# Side-chain chemistry at a helical site on a phage connector protein

A binder for this site must cover nonpolar side chains that lie among serines, threonines and glutamines, without leaving polar groups buried and unpaired. The largely helical surface belongs to the phage gp6-like head-tail connector protein of Pediococcus stilesii, and the binder is a 68-residue minibinder. All structures and outcomes here come from computational prediction of the interface, and none is measured.

Target sequence: MAVEVQTLKDSLRIDGVDDDKLLQQYLDTAENYIKNAVGEKDIKEFYQLPKVLSIYQTAVYALASAYYNNRSALGSVQAYTVDLTLDSIIAQLRGMYDTFMYQTEGSDEGN

Starting binder sequence: LTERQFEQLLINYEITLDFMPANDVPRDVFRNFRRAFLRVRRIFRRQFRRDRRLLRLMRRLFRRFRRR

Predicted starting complex, target first:
Amino acid sequence: MAVEVQTLKDSLRIDGVDDDKLLQQYLDTAENYIKNAVGEKDIKEFYQLPKVLSIYQTAVYALASAYYNNRSALGSVQAYTVDLTLDSIIAQLRGMYDTFMYQTEGSDEGN
Amino acid sequence: LTERQFEQLLINYEITLDFMPANDVPRDVFRNFRRAFLRVRRIFRRQFRRDRRLLRLMRRLFRRFRRR
């Protein structure tokens, strides 16, 4: 899997398993947020590119960690602080997504 | 930005930096992220420069950006 609860737990210094389901929910939410911010479609081939995956994992783990650290601030307030932190990273992913889509969908087959 | 929101922003930057070495993030991504943090420093200097706790956080973040 591209992102894992154990990696998140290691970063947060969490030793037990009591919050595993909650942490997985934060990861799922973070993945959806990042993918939706990057492009219209969840293109598996794009996110499998090593450079893209590296940046994506960083953004998702950072966002999920922010959700956990500030659980009472879910929603628009949390999105605002995420935007200020992750803006440059999401912008780079959006640029890479647009280039990927142009290169893969701009085929000159001449129908 | 409130004091608490700004502290959350700094913590988010620190958390994001924690994941960059483990994920082998490209150097240009790191440089752009550092450039974004310079804007946060301007906010600190304008609005929060007298806050000693936030100053400690800012200095810790600067050390991390310089030592990467």

Every replacement is made in the binder, and each trial is built on and compared with the best design so far.

## The first helix and its adjoining loop

Trial 1 evaluates D24R, and the predicted effect on binding is about neutral. Both Asp24 and Arg24, in the binder's loop, hydrogen-bond to target Ser54 through the backbone, which may explain why reversing the charge matters little. The starting design is retained.

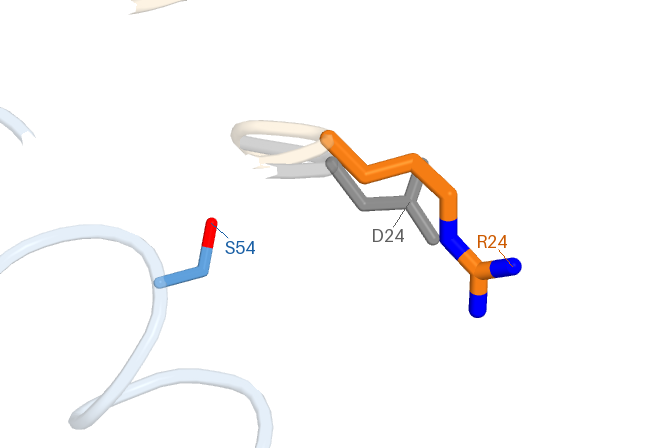
D24R is shown beside target Ser54, with the old side chain in gray, the new one in orange and the target in blue. Each close-up shows one of several predicted models, with close polar atoms joined by dashes; the discussion ignores those that don't recur across predictions.

Bearing Q8S, F19I, V25I and F33Y in trial 2, the binder is predicted to bind less strongly. Originally, its first helix hydrogen-bonds to target Asn70 through Gln8 and rests Phe19 against target Ser11, Thr58, Tyr61 and Ala62. Binder Val25 makes a backbone hydrogen bond to target Ser54, and binder Phe33 meets target Thr85 and Ile89. The variant cannot be placed reliably, and no single replacement can be blamed.

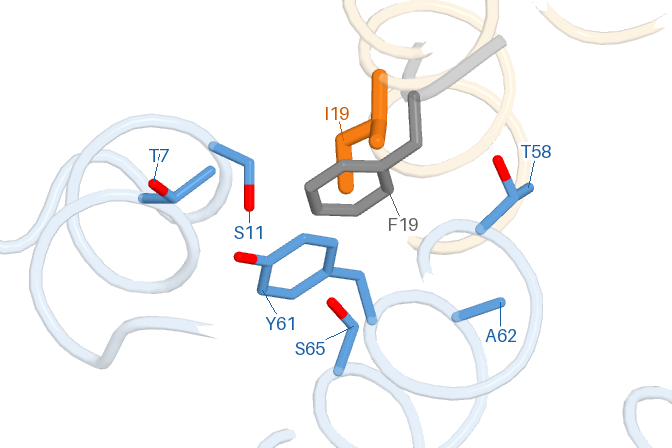
F19I is shown with target Ser11, Thr58, Tyr61 and Ala62.

The Q8H, L9N, F19R and A36R variant of trial 3 probably binds worse, according to the prediction. Binder Leu9 originally lies against target Leu84 and Thr85, while Ala36, in the second helix, grazes target Ser88. Putting polar or charged groups in place of Leu9 and Phe19 plausibly costs nonpolar packing, but the new contacts are uncertain.

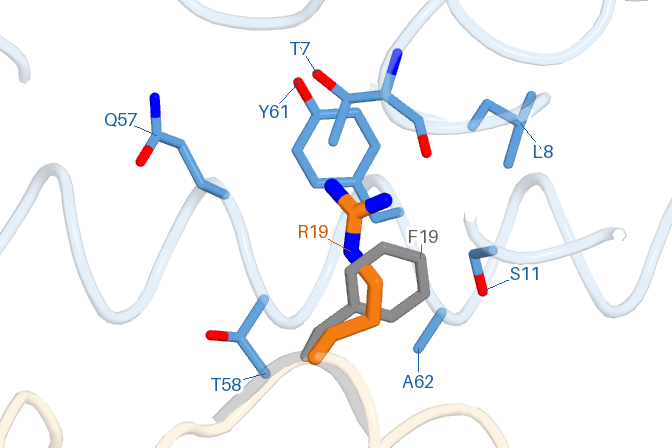
F19R is overlaid on the earlier design's pose, near target Ser11, Thr58, Tyr61 and Ala62.

Trial 4 flags F19W for a possible loss of predicted affinity. Tryptophan keeps an aromatic side chain at this position but may be too bulky for the space Phe19 occupies by target Thr58 and Tyr61. No dependable bound arrangement is available to confirm this.

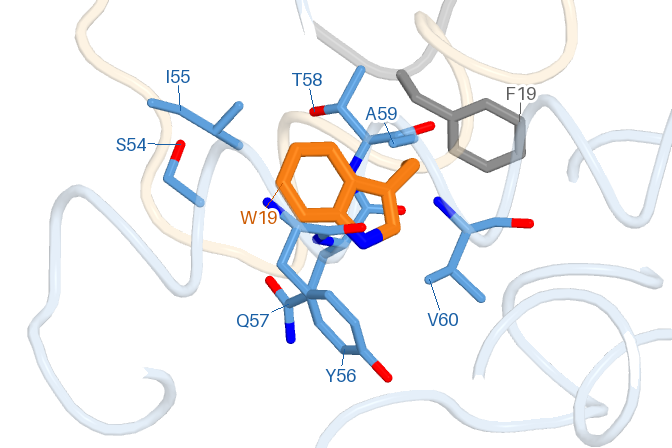
F19W is overlaid on the earlier design's pose, with target Ser54, Ile55, Gln57 and Thr58.

With M20R, N23H, P26L and D28E in trial 5, the modelled complex is likely looser than with the best design so far. Beforehand, binder Met20 contacts target Thr58 and Ile89, and loop residue Pro26 contacts target Lys51 and Ile55. Binder Asn23 has no steady partner, and Asp28 only brushes target Lys51 and Gln92. A charge beside Ile89 could be costly, but the variant's position is unresolved and the replacements cannot be separated.

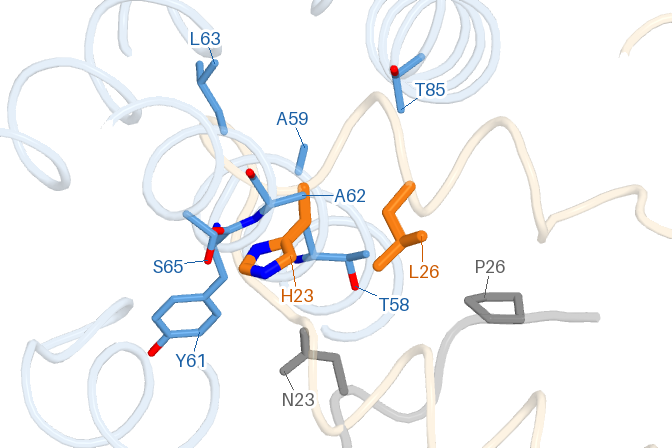
P26L and N23H are overlaid on the earlier design's pose, with target Thr58, Tyr61, Ala62 and Thr85.

## The face formed by the first and second helices

Trial 6 tests F33I, and the computed effect on binding is unfavorable. Phe33 reaches from the binder's second helix to target Thr85 and Ile89. The shorter, branched isoleucine may fail to span that gap, although its own contacts cannot be assigned.

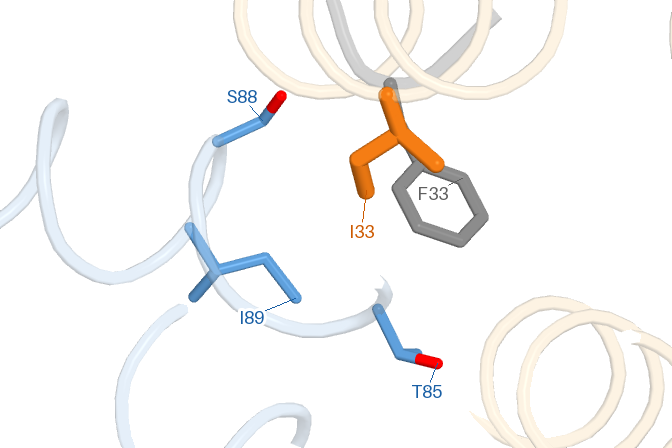
F33I is shown with target Thr85, Ser88 and Ile89.

Carrying M20T in trial 7, the binder is expected to bind less strongly. The long, flexible Met20 reaches target Thr58 and Ile89, whereas the variant has no clear placement. Threonine is short and the arginine tried earlier is charged, so both results fit a need for nonpolar reach.

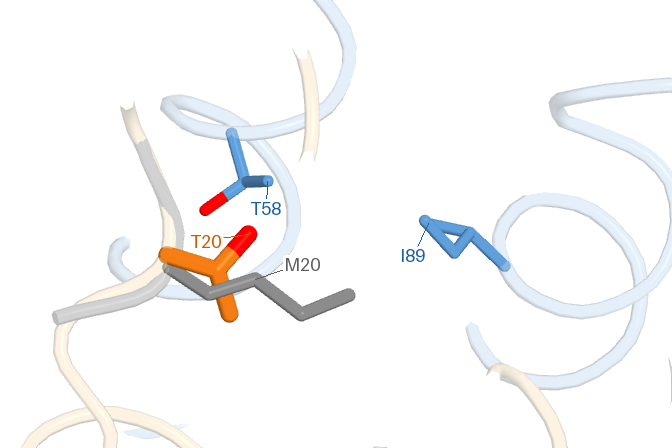
M20T is overlaid on the earlier design's pose, beside target Thr58 and Ile89.

The D28W variant of trial 8 is predicted to bind worse. Asp28, early in the binder's second helix, makes only glancing contact with target Lys51 and Gln92, and the variant yields no trustworthy geometry. The contacts do not explain this loss.

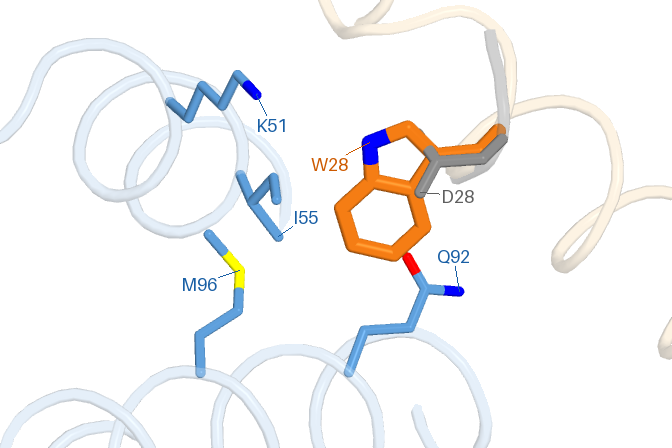
D28W is shown with target Lys51, Ile55, Gln92 and Met96.

Trial 9 flags F19N for a possible drop in computed affinity. The variant's binding mode is uncertain, but a small polar amide is presumably a poor substitute for the phenyl ring against target Tyr61 and Ala62. Together with F19W, this suggests that both size and polarity matter here.

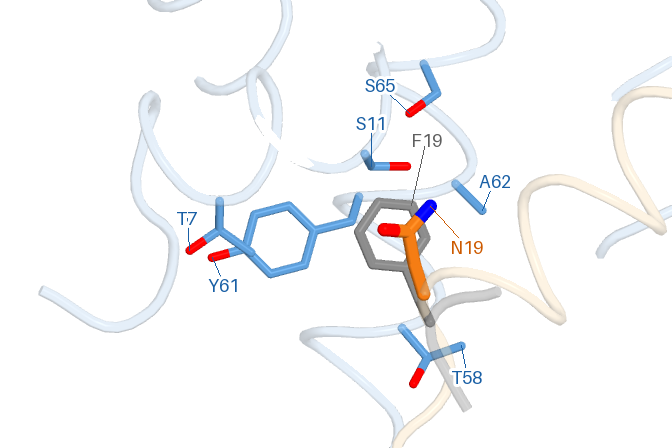
F19N is overlaid on the earlier design's pose, near target Ser11, Thr58, Tyr61 and Ala62.

With Y13L, F19H, P26T and N32F in trial 10, the predicted complex is likely looser. Binder Tyr13 originally rests on target Thr85, and binder Asn32 skims target Ser88 and Gln92. The packing residues Phe19 and Pro26 also become more polar, which may contribute, but no reliable arrangement emerges. The starting design remains the best design so far.

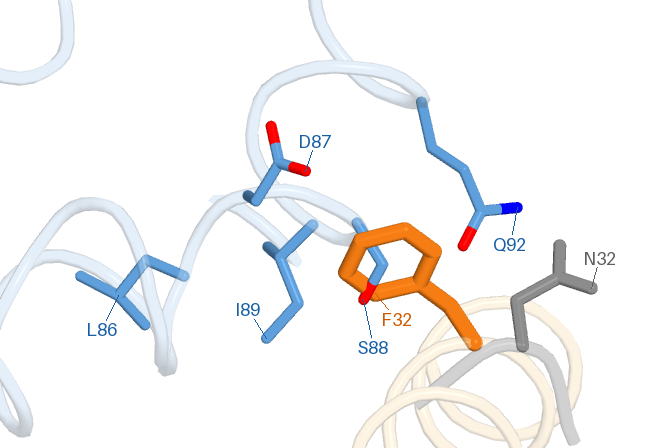
N32F is overlaid on the earlier design's pose, near target Ser88, Ile89 and Gln92.

## Around target Leu84, Thr85 and Ala62

Trial 11 evaluates A36N, and the predicted effect on binding is favorable. Where binder Ala36 scarcely reaches target Ser88, Asn36 hydrogen-bonds to the backbone of target Leu84 and Thr85. Its short amide appears well suited to pairing with main-chain groups, which alanine's methyl cannot do. Binder Leu9 also shifts from target Thr85 to Thr81. A36N is carried forward.

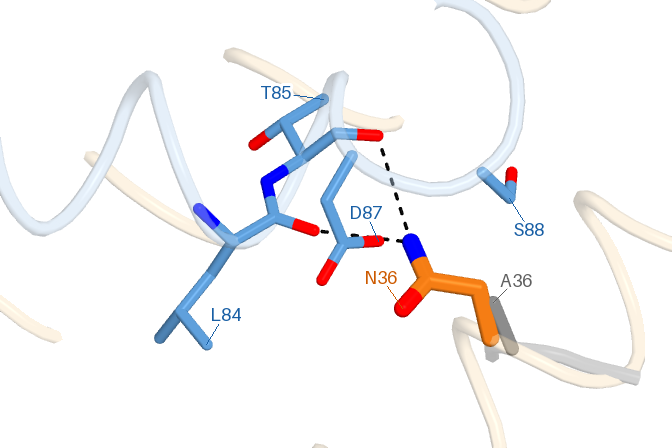
A36N is shown with target Leu84, Thr85, Asp87 and Ser88.

Bearing N12Q, Y13F, F19L and N23F in trial 12, the binder is predicted to bind more strongly. All four lie in its first helix. Asn12 contacts only target Thr85, whereas the longer Gln12 also meets target Ala66 and Thr81 and hydrogen-bonds to the backbone of target Ala62. Phe13 keeps target Thr85 and adds Leu84.

Binder Leu19 gives up target Ser11 and Thr58 and sits on Tyr61 and Ala62, while Phe23 brings a previously idle position against target Ser54, Gln57 and Tyr61. Elsewhere, binder Gln8, Leu9 and Phe33 lose their packing with target Asn70, Thr81 and Ile89, respectively. The new hydrogen bond and aromatic contact may outweigh these losses, although no replacement is tested alone. All four are kept.

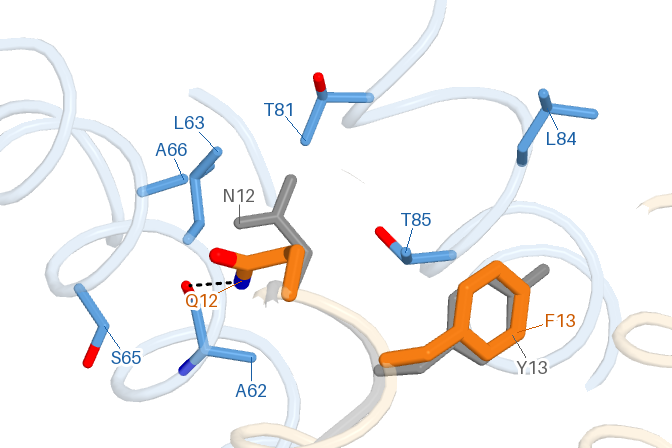
N12Q and Y13F are shown with target Ala62, Ala66, Thr81, Leu84 and Thr85.

The N36W variant of trial 13 probably binds worse, as modelled. Like Asn36, Trp36 hydrogen-bonds to the backbone of target Leu84, and it adds packing against target Asp87 and Ser88, while binder Phe33 regains target Ile89. However, binder Gln12 loses target Thr81, and binder Asp28 loses the hydrogen bond it has by now formed with target Gln92. The large ring may disturb how the binder seats, and Asn36 stays.

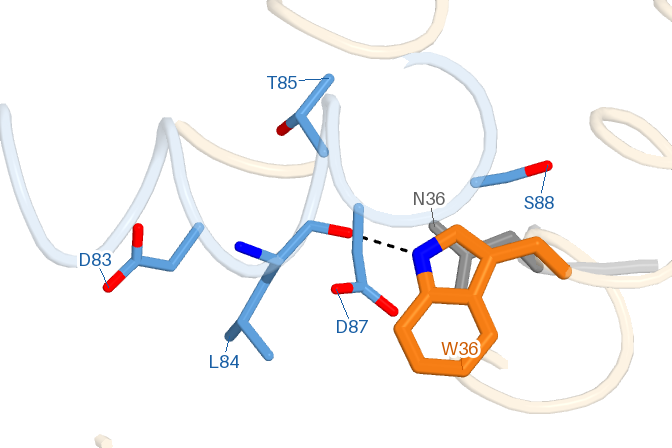
N36W is shown with target Leu84, Thr85, Asp87 and Ser88.

## The interface rim and outer surface

Trial 14 flags I43P for a possible gain in predicted affinity. Ile43, in the binder's second helix, lightly touches target Leu84, whereas Pro43 has no steady contact, and binder Phe33 recovers its packing against target Ile89. Proline tends to bend or end a helix, so the benefit may come indirectly from a change in shape. I43P is carried forward.

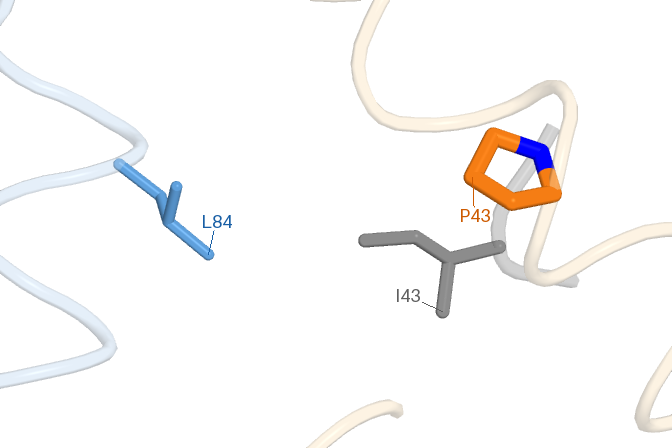
I43P is shown with target Leu84.

With A22K, D24G, L38R and F62E in trial 15, the modelled complex is likely tighter. Binder position 24 just grazes target Ser54 before and after, and the other positions, one in each helix, make no lasting target contact. The contacts therefore do not explain the gain, though a more polar surface or a more flexible loop might help. All four replacements are kept.

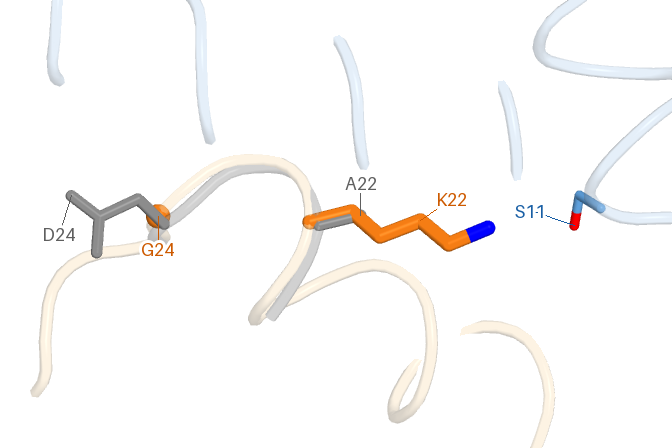
D24G and A22K are shown with target Ser11.

Trial 16 evaluates Q5L, L9F, I15K and D28Y, and the predicted effect on binding is strongly unfavorable. Binder Leu5 keeps target Tyr80 and adds Val77, and binder Phe9 stays on target Leu84. Lys15, however, abandons the contact of Ile15 with target Ser65 and only skims target Leu12 and Asn69. Tyr28 lies against target Gln92 without the hydrogen bond that Asp28 makes.

Binder Val25 gains target Ser54, but Met20 loses target Ile89, and Val29 and Asn32 both lose their packing with target Gln92. Disruption around Gln92 plausibly contributes, though the large loss cannot be assigned to one replacement. None is kept.

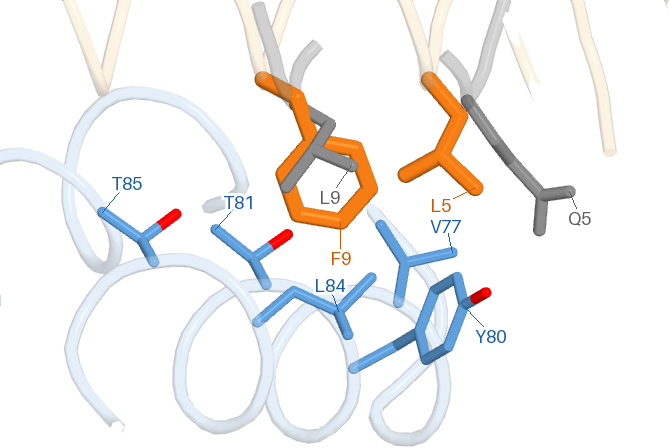
L9F and Q5L are shown with target Val77, Tyr80, Thr81, Leu84 and Thr85.

## The interface as a whole

The best design overall is that of trial 15, whose interface is confidently modelled and predicted to be far better than the starting one. It carries N12Q, Y13F, F19L, A22K, N23F, D24G, A36N, L38R, I43P and F62E.

Final binder sequence: LTERQFEQLLIQFEITLDLMPKFGVPRDVFRNFRRNFRRVRRPFRRQFRRDRRLLRLMRRLERRFRRR

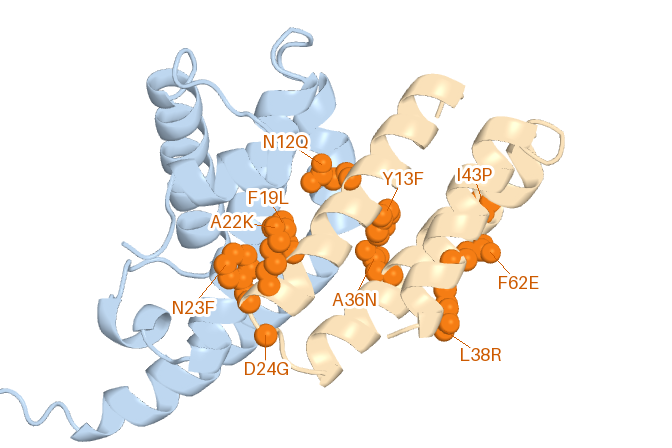
The final complex is shown with the target in pale blue, the binder in pale orange and the side chains that differ from the start as orange spheres.

The predictions favor a nonpolar binding face supported by well-placed hydrogen bonds. Binder Leu19 and Phe23 cover the region of target Tyr61, the long Met20 and aromatic Phe33 reach target Ile89, Leu9 and Phe13 meet target Leu84 and Thr85, and Pro26 and Val29 cover target Ile55. Amides at binder positions 12 and 36 pair with the target's backbone, while binder Asp28 and Asn32 hydrogen-bond to target Gln92. Among the retained replacements, only A36N and I43P have individual support.

The predictions disfavor tryptophan at binder positions 19, 28 and 36, asparagine at 19, and shorter, branched side chains at 20 and 33. Less directly, the combined trials caution against charges at packing positions 15, 19 and 20, whereas new charges are tolerated at positions 22, 24, 38 and 62.